Mutational analysis of a minibinder against a Pirellulaceae gliding motility regulatory protein

A tryptophan on one of the target's helices was the most distinctive residue of the site, which also took in other helical side chains, many of them nonpolar, and neighboring loops. The target was a gliding motility regulatory protein from Pirellulaceae, possibly a single domain of it, and the binder was an 86-residue helical minibinder. All structures and binding outcomes described here came from computational prediction, and none was measured experimentally.

Target sequence: MSELNILLIDDDVDFADAAAMSLRSLGHNITVTHNWLSVMLKLKDGNFDAIVADIQTPTGNGLTAMGFLSQDPKISQIPKVFVSGLNDPETIQSCQSLNAMYLHKSATVFNELCATITYIAAQRELALA

Starting binder sequence: MSLTGLEALKKIFDLAEALLRIIERFAKGEGETEEDVEDFYVDFRRDGLEIIDEIENEEDRKKLKDFFESLAEELRKLIDKAEEKQ

Backbone model:
């Protein structure tokens, strides 16, 4: 299984730590951030194979920030997974309009996240082959 | 001059990074004064709003203004916390 460099954004430290632990157990390299300013600093200085982001943060609406960032070709090509406690149709549609995958913060979310990231890793491996 | 939303967002983050570094130096007692931090916050808000005014697309301008106000509020909270400890 290919190692991915994953940028994770969530202001909920306990959730972020659990998500990072789950993904690290699969062999991935996880950079954890808790606000969009930190995200921008990491994207400026690094390369990532996937972005896992919470929609609601204190420093701004993640769909707004990612919407503008996705106009940058470097960032638009990175697979994006939004994870949210919100599950209304409008929120899900907004993720889809950014060509981002959506996961609801449910009891099974860490299993779903691992499966989603495994899918992304497999697709990346096929593109490189 | 006219800006895309992406160009404006990048400029706003550059301003926010500069202010954050000043707040951090002030909090550590590393040469910034309370007056310096307050002056930089005023400059940050003025410059940020000027950038937003240069955004060509009206809907992008509205969205980024809302995002900027939230960002400014969070940076204000960091300044207040640092000043309270001084």
């Amino acid at each position: 299984m290919s190692e991915l460099n994953i940028l994770l954004i969530d202001d909920d430290v306990d959730f972020a730590d659990a998500a990072a632990m789950s993904l690290r157990s699969l062999g991935h390299n996880i950079t954890v951030t808790h606000n969009w300013l930190s995200v921008m600093l990491k994207l400026k200085d690094g390369n990532f194979d996937a972005i896992v982001a919470d929609i609601q943060t204190p420093t701004g609406n993640g769909l707004t920030a990612m919407g503008f960032l996705s106009q940058d070709p470097k960032i638009s090509q990175i697979p994006k997974v939004f994870v949210s406690g919100l599950n209304d149709p409008e929120t899900i549609q907004s993720c889809q309009s950014l060509n981002a995958m959506y996961l609801h913060k449910s009891a099974t979310v860490f299993n779903e996240l691992c499966a989603t990231i495994t899918y992304i890793a497999a697709q990346r491996e096929l593109a490189l082959a | 001059m006219s800006l895309t939303g992406l160009e404006a967002l990048k400029k706003i983050f550059d301003l926010a990074e500069a202010l954050l570094r000043i707040i951090e130096r002030f909090a550590k007692g590393e040469g910034e004064t309370e007056e310096d931090v307050e002056d930089f916050y005023v400059d940050f808000r003025r410059d940020g709003l000027e950038i937003i005014d240069e955004i060509e697309n009206e809907e992008d301008r509205k969205k980024l203004k809302d995002f900027f106000e939230s960002l400014a509020e969070e940076l204000r909270k960091l300044i207040d916390k640092a000043e309270e400890k001084q």

In the starting model, the binder's first helix lay against target residues L37, M40, L41, K44, L69, Q71 and D72. Its third helix met F68, the tryptophan W36, A65 and the loop from P58 to G60. Below, mutated positions always belong to the binder, and residue names belong to the target unless marked as the binder's. Each trial was built on the running best and compared with it.

Trial 1. The mutation was L to F at position 9, in the first helix, where the leucine rested against L69. The variant was predicted to bind far better and became the running best. The phenylalanine kept L69 and also reached M40, A65 and F68, suggesting that the larger ring filled a hydrophobic hollow that leucine had left partly empty. Elsewhere, the binder's L6 gained a backbone hydrogen bond to Q71, its D14 formed a salt bridge with K44, and its F67 reached T64.

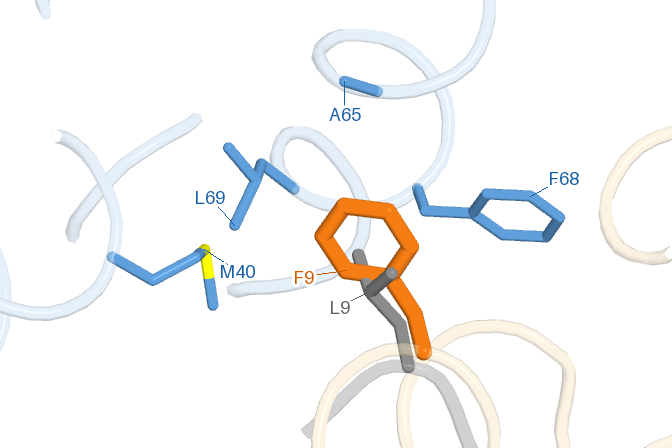
L to F at position 9 with target residues M40, A65, F68 and L69, showing the old side chain in gray, the new one in orange and the target's residues in blue. These views use one predicted model apiece and draw its polar contacts as dashes; only those that persist from model to model count as bonds in the text.

Trial 2. L to H at position 20 was combined with E to D at position 74. The leucine only grazed L37, while the glutamate, in the third helix, lay against P58 and T59. The pair ranked far lower and was discarded. Histidine contacted L37 and L41, but the shorter aspartate left the P58 and T59 surface and barely reached N35. The binder's L6 and K10 also lost contact with D72, and the hydrogen bond to Q71 disappeared. Either the shortened reach or a polar ring among leucines could have been responsible.

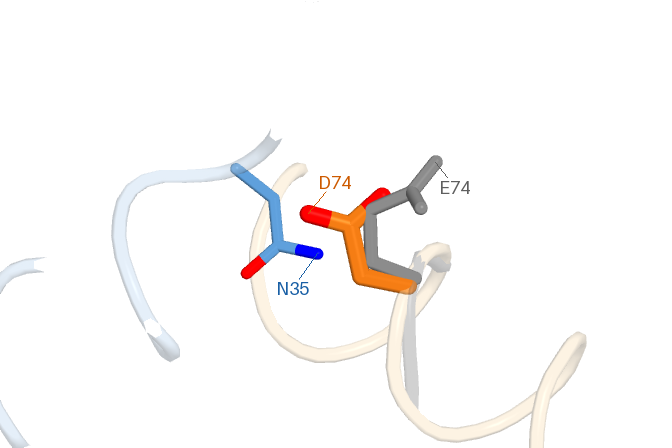
E to D at position 74 with target residue N35, the old binder laid onto the new pose.

Trial 3. F to V at position 13 replaced a first-helix ring that touched W36, L37 and M40. This mutation was predicted to be strongly deleterious and was not kept. Valine retained only M40. The binder's F67 also came away from T64 and A65, and its L6 lost the hydrogen bond to Q71. The short, branched side chain probably could not span this nonpolar patch, and the resulting gap may have loosened the surrounding interface.

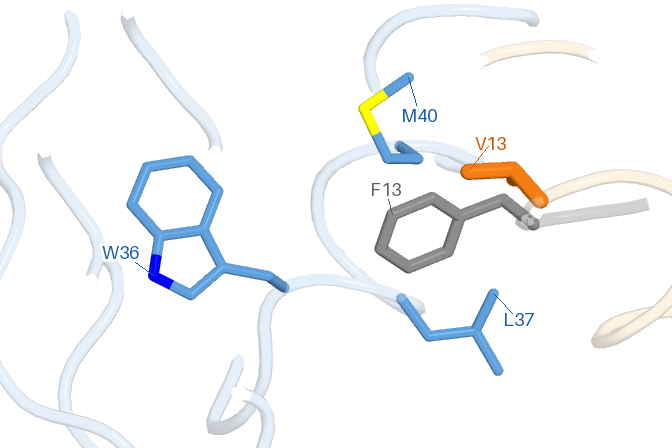
F to V at position 13 with target residues W36, L37 and M40.

Trial 4. K to N at position 10 changed a lysine that formed a salt bridge with D72. The variant underperformed in silico, so the lysine stayed. Asparagine made only a glancing contact with M40. Being shorter and uncharged, it could not replace the ion pair, which was the likely cause of the decline.

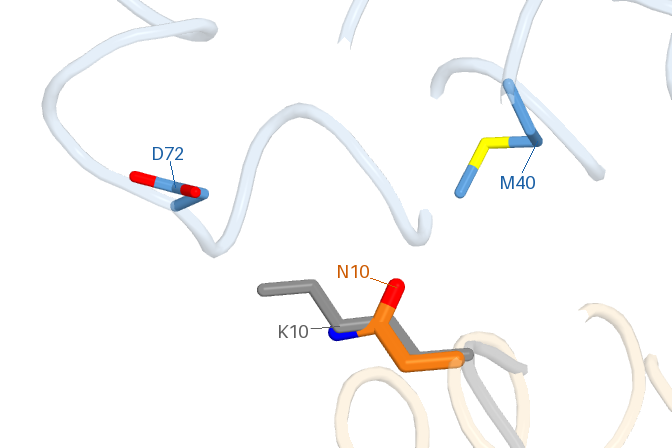
K to N at position 10 with target residues M40 and D72.

Trial 5. The mutation was D to N at position 60, a third-helix residue lying against F68. It was predicted to be neutral, and the running best was unchanged. Asparagine sat against F68 as aspartate had. The two are nearly identical in shape, so the negative charge appeared to contribute little here.

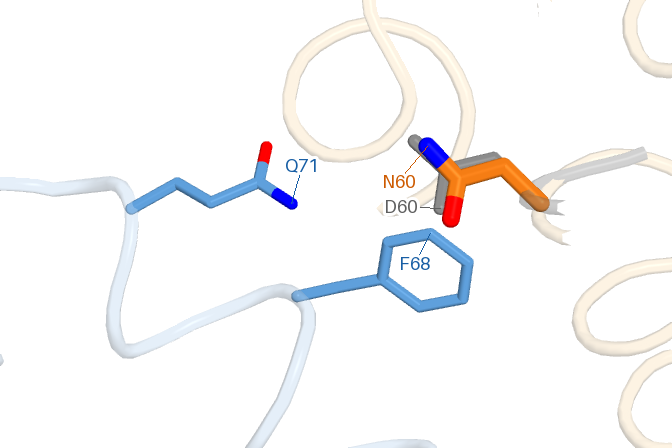
D to N at position 60 with target residues F68 and Q71.

Trial 6. S to D at position 70 was paired with E to W at position 74. The serine lightly brushed P58, T59 and G60, and the glutamate rested on P58 and T59. Together the mutations were computed to be highly favorable, and both entered the running best. Aspartate settled against G60, while tryptophan covered N35 as well as P58 and T59. A broad indole is well suited to lying over a proline-containing loop, which offered a plausible explanation, although neither mutation was tested alone.

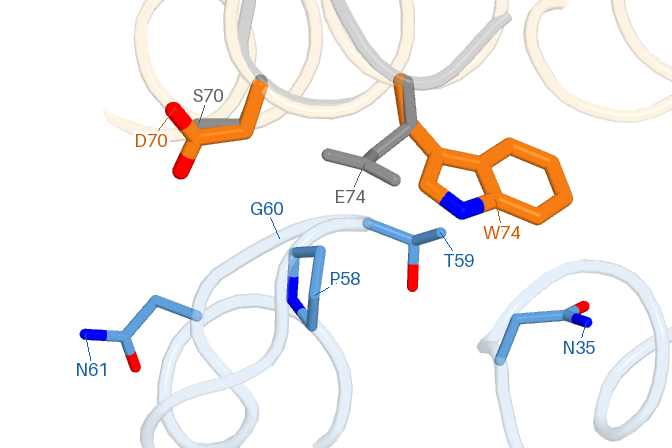
E to W at position 74 and S to D at position 70 with target residues N35, P58, T59, G60 and N61.

Trial 7. This trial combined F to P at position 9, L to Y at position 20 and D to V at position 60. The phenylalanine contacted M40, A65, F68 and L69, and the leucine touched L37. The aspartate lay on F68 and, in this model, hydrogen bonded to Q71. The variant ranked far lower and was dropped. It could not be placed reliably on the target, so no new contacts could be assigned. Proline was the leading suspect, because it removed the aromatic ring and tends to break helices, but the other mutations may have contributed.

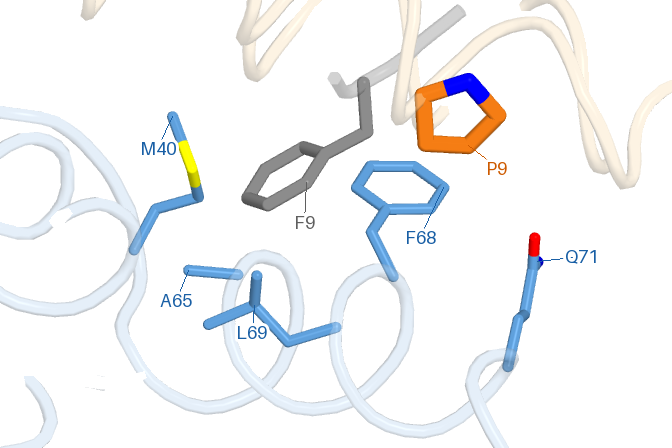
F to P at position 9 with target residues M40, A65, F68, L69 and Q71.

Trial 8. The mutations were E to L at position 17, L to V at position 20 and L to F at position 71. The glutamate touched L41 and paired with K44, the leucine at 20 met L37, and the leucine at 71 skimmed P58 and T59. Predicted binding was about the same, and none of the mutations was carried forward. The new leucine kept L41, valine kept L37, and the new phenylalanine contacted T59, as did the binder's F67. However, K44 lost its salt bridges to positions 14 and 17, and the binder's D70 left G60. Added nonpolar contact may have offset these losses.

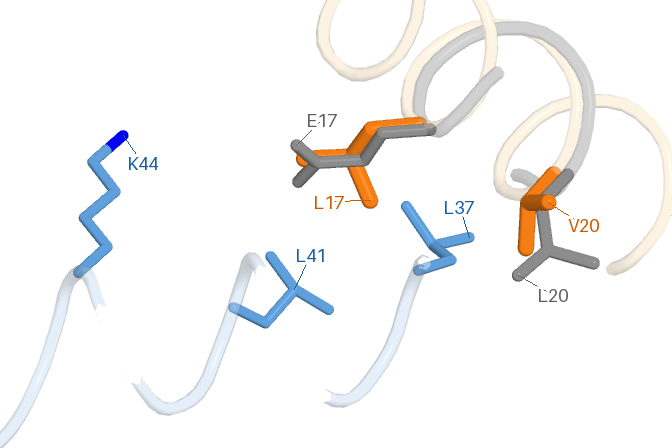
E to L at position 17 and L to V at position 20 with target residues L37, L41 and K44.

Trial 9. F to V at position 13 was combined with A to L at position 16. The phenylalanine contacted W36, L37 and M40, whereas the alanine scarcely touched L37. The variant underperformed by a wide margin in silico and was set aside. Valine reached L37 and M40 but not W36, and the leucine found no stable contact with the target. The binder's E17 gained L37, but the salt bridges to K44 and D72 were lost. As in trial 3, valine seemed too small, and extra bulk one helical turn away did not compensate.

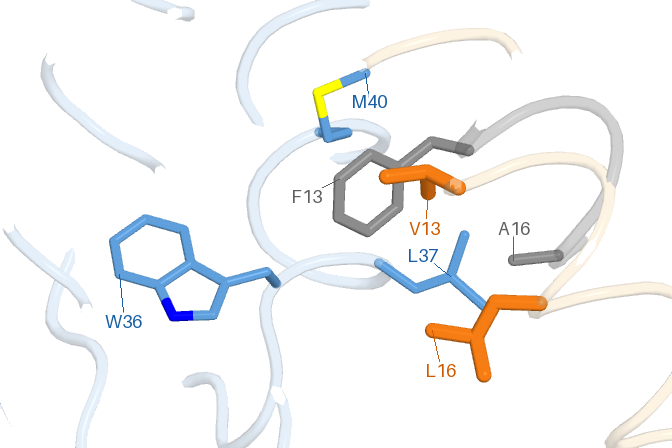
F to V at position 13 and A to L at position 16 with target residues W36, L37 and M40.

Trial 10. The first helix received F to M at position 13, E to I at position 17 and L to W at position 20. The phenylalanine had touched W36, L37 and M40, the glutamate L41 and K44, and the leucine L37. The combination was predicted to be beneficial and became the running best. Methionine preserved the phenylalanine's contacts, suggesting that position 13 needed nonpolar reach more than aromaticity. Isoleucine gave up the K44 salt bridge but lay against both L37 and L41, and tryptophan rested on L37. The binder's L71 and W74 now also met L37, and its F67 reached T59. Fuller burial of L37 may explain the gain, which could not be assigned to any one mutation.

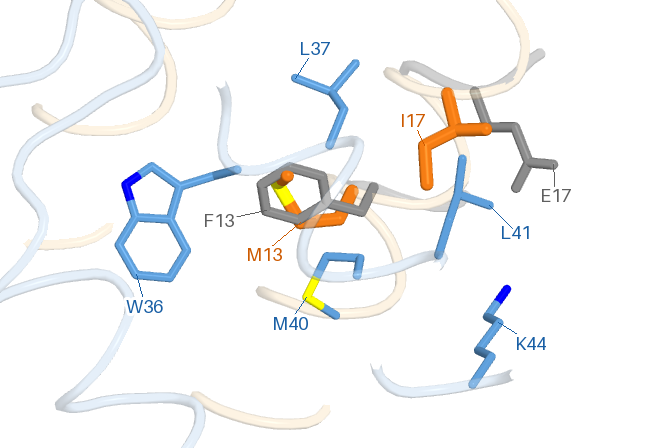
F to M at position 13 and E to I at position 17 with target residues W36, L37, M40, L41 and K44.

Trial 11. The third helix received F to T at position 67, D to Q at position 70 and L to F at position 71. The phenylalanine was nestled among W36, T59, G60, N61, T64 and A65, the aspartate touched G60, and the leucine touched L37. The variant was predicted to bind far worse and was rejected. Threonine made only faint contact with T59 and T64. Glutamine kept G60, and the new phenylalanine kept L37 while adding T59. Since those positions held their contacts, the vacated space at position 67 was the most likely cause.

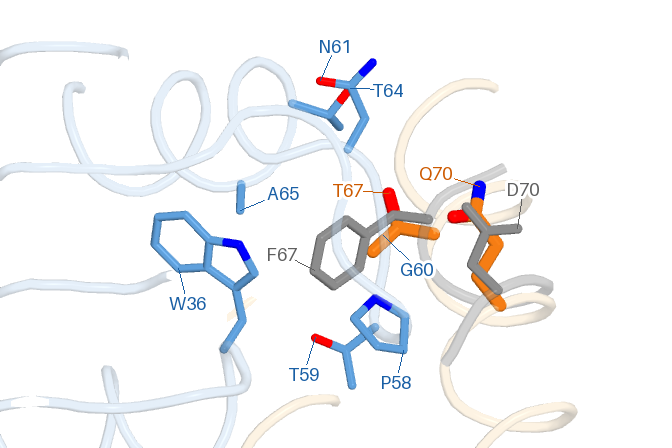
F to T at position 67 and D to Q at position 70 with target residues W36, P58, T59, G60, N61, T64 and A65.

Trial 12. A to V at position 16 accompanied F to K at position 67. The alanine lay against L37, and the phenylalanine occupied the pocket between W36, the T59 to N61 loop, T64 and A65. This pair was computed to be highly unfavorable and was not retained. The binder adopted a different pose, with valine against M40 and F68 and lysine against the target's G67, F68 and Q71. The cost of burying a charge in an uncharged pocket may have driven the shift, although crowding by valine could not be excluded.

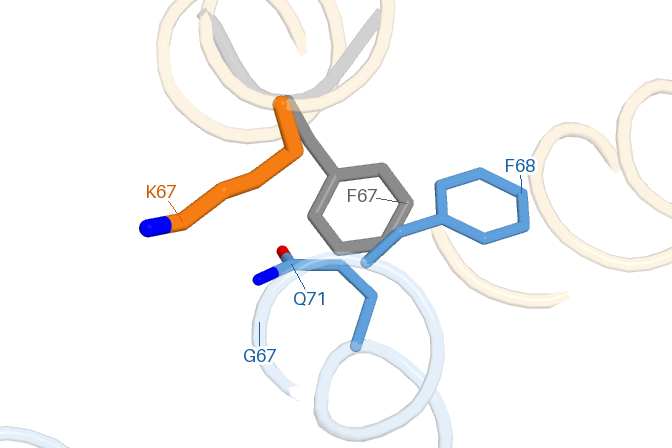
F to K at position 67 with target residues G67, F68 and Q71, the old binder laid onto the new pose.

Trial 13. The mutations were F to A at position 9, K to P at position 10 and F to Y at position 67. They replaced the ring among M40, A65, F68 and L69, the lysine paired with D72, and the ring beside W36. The design ranked far below the running best and was abandoned. No dependable binding pose emerged. Losing a large side chain and a salt bridge while placing proline in the first helix could account for this, so little could be concluded about the tyrosine.

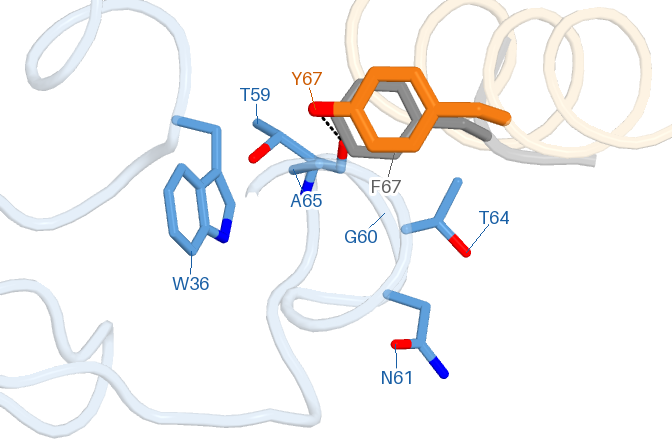
F to Y at position 67 with target residues W36, T59, G60, N61, T64 and A65.

Trial 14. This variant carried F to Y at position 9, F to W at position 67 and L to Y at position 71. The phenylalanines occupied their pockets beside M40 and W36, respectively, and the leucine touched L37. The set was predicted to be strongly deleterious, leaving the running best in place. Tyrosine at 9 lost M40, and tryptophan retained only G60 and T64. Tyrosine at 71 hydrogen bonded to the backbone of L37 and contacted L37 and T59, while the binder's A16 and D70 lost their contacts. The enlarged rings may have fitted the pockets poorly, and the new hydrogen bond did not make up the difference.

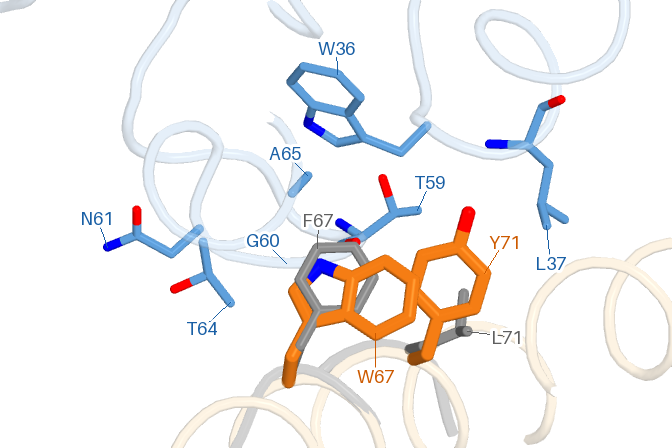
F to W at position 67 and L to Y at position 71 with target residues W36, L37, T59, G60, N61, T64 and A65.

Trial 15. L to R at position 64 altered a third-helix leucine that lay against F68. The variant was predicted to bind worse and was not adopted. Arginine still touched F68, but the binder's D60 and K63 no longer did. The long, charged side chain probably disturbed the close fit that the compact leucine allowed around this ring.

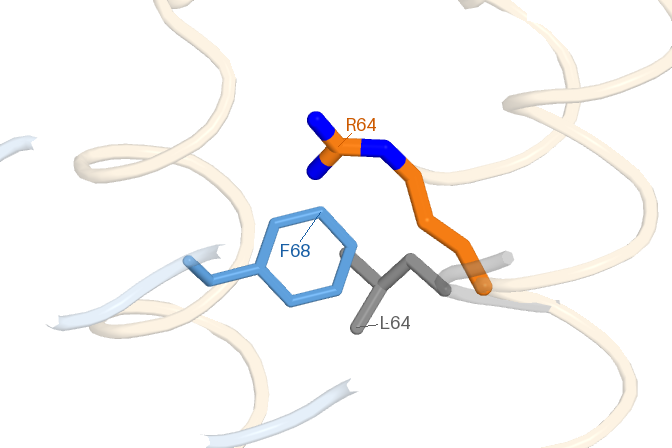
L to R at position 64 with target residue F68.

Trial 16. L to H at position 6 was paired with L to Y at position 64. The first leucine contacted Q71 and D72 and made a backbone hydrogen bond to Q71, and the second rested on F68. The pair ranked lower, and both leucines were kept. Histidine preserved the old contacts and added a hydrogen bond to the backbone of F68. Tyrosine stayed on F68, but the binder's K63 left that ring and its K10 lost the salt bridge with D72. These losses echoed trials 15 and 4 and may have outweighed the added bond.

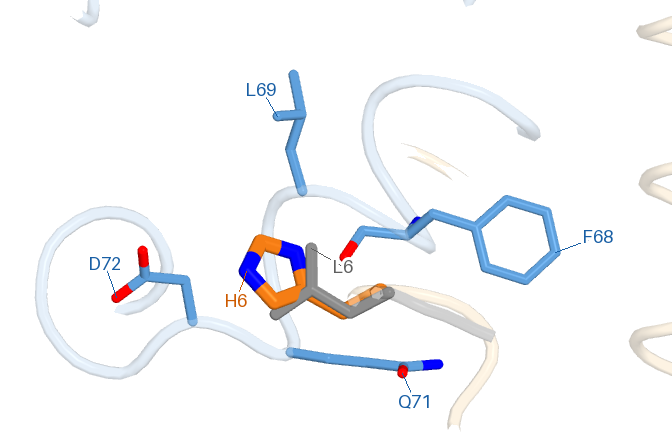
L to H at position 6 with target residues F68, L69, Q71 and D72.

Trial 17. The mutations were D to S at position 43, K to R at position 62 and F to M at position 67. Neither the aspartate, in the second helix, nor the lysine had a lasting target contact, while the phenylalanine filled the pocket beside W36. The combination was predicted to be neutral and was not carried forward. Serine and arginine also stayed clear of the target. Methionine held W36, G60, T64 and A65 but not T59 or N61, and the binder's L71 shifted from L37 to T59. A flexible nonpolar side chain apparently could stand in for the ring.

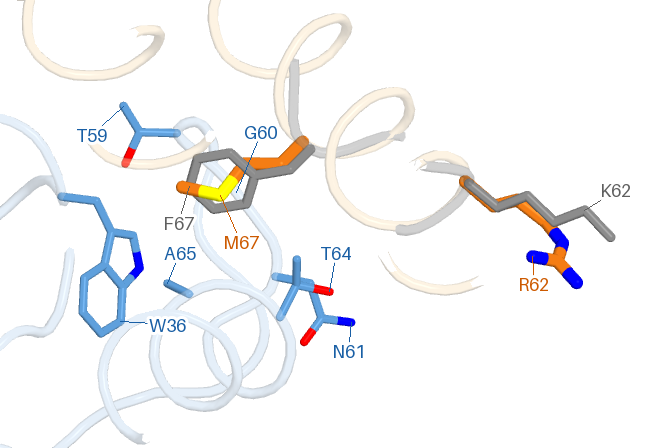
F to M at position 67 and K to R at position 62 with target residues W36, T59, G60, N61, T64 and A65.

The best design overall was that of trial 10, which had a confidently modelled interface and was predicted to bind far better than the starting design. It carried L to F at position 9, F to M at 13, E to I at 17, L to W at 20, S to D at 70 and E to W at 74.

Final binder sequence: MSLTGLEAFKKIMDLAIALWRIIERFAKGEGETEEDVEDFYVDFRRDGLEIIDEIENEEDRKKLKDFFEDLAEWLRKLIDKAEEKQ

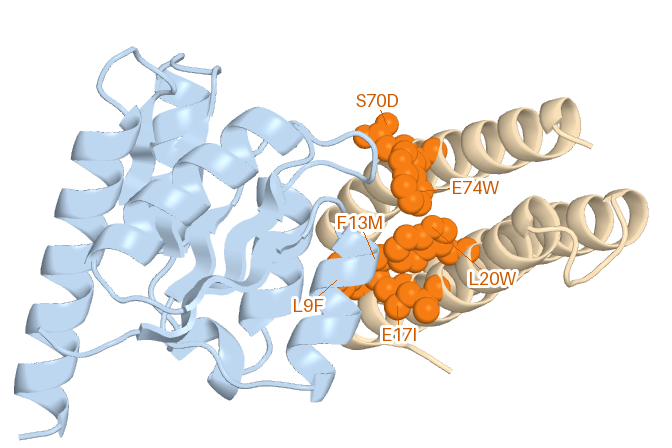
The whole final complex, with the target in pale blue, the binder in pale orange and the side chains that differ from the start as orange spheres.

Overall, the predictions favored a nonpolar core built on binder positions 9, 13 and 67. Position 9 did best with phenylalanine, set among M40, A65, F68 and L69. Positions 13 and 67, both against W36, accepted phenylalanine or methionine. Around this core, the favored design placed nonpolar side chains at positions 17 and 20 over L37, and tryptophan at 74 with aspartate at 70 along the P58 to G60 loop, although these were supported only in combination. The predictions also favored keeping lysine at 10 opposite D72 and leucine at 64 against F68, whereas the charge at 60 appeared dispensable. They disfavored valine at 13 and large polar or charged residues at 64. With less certainty, because several mutations changed together, they also argued against proline in the first helix, small polar or charged residues at 67, and rings larger than phenylalanine at 9 and 67.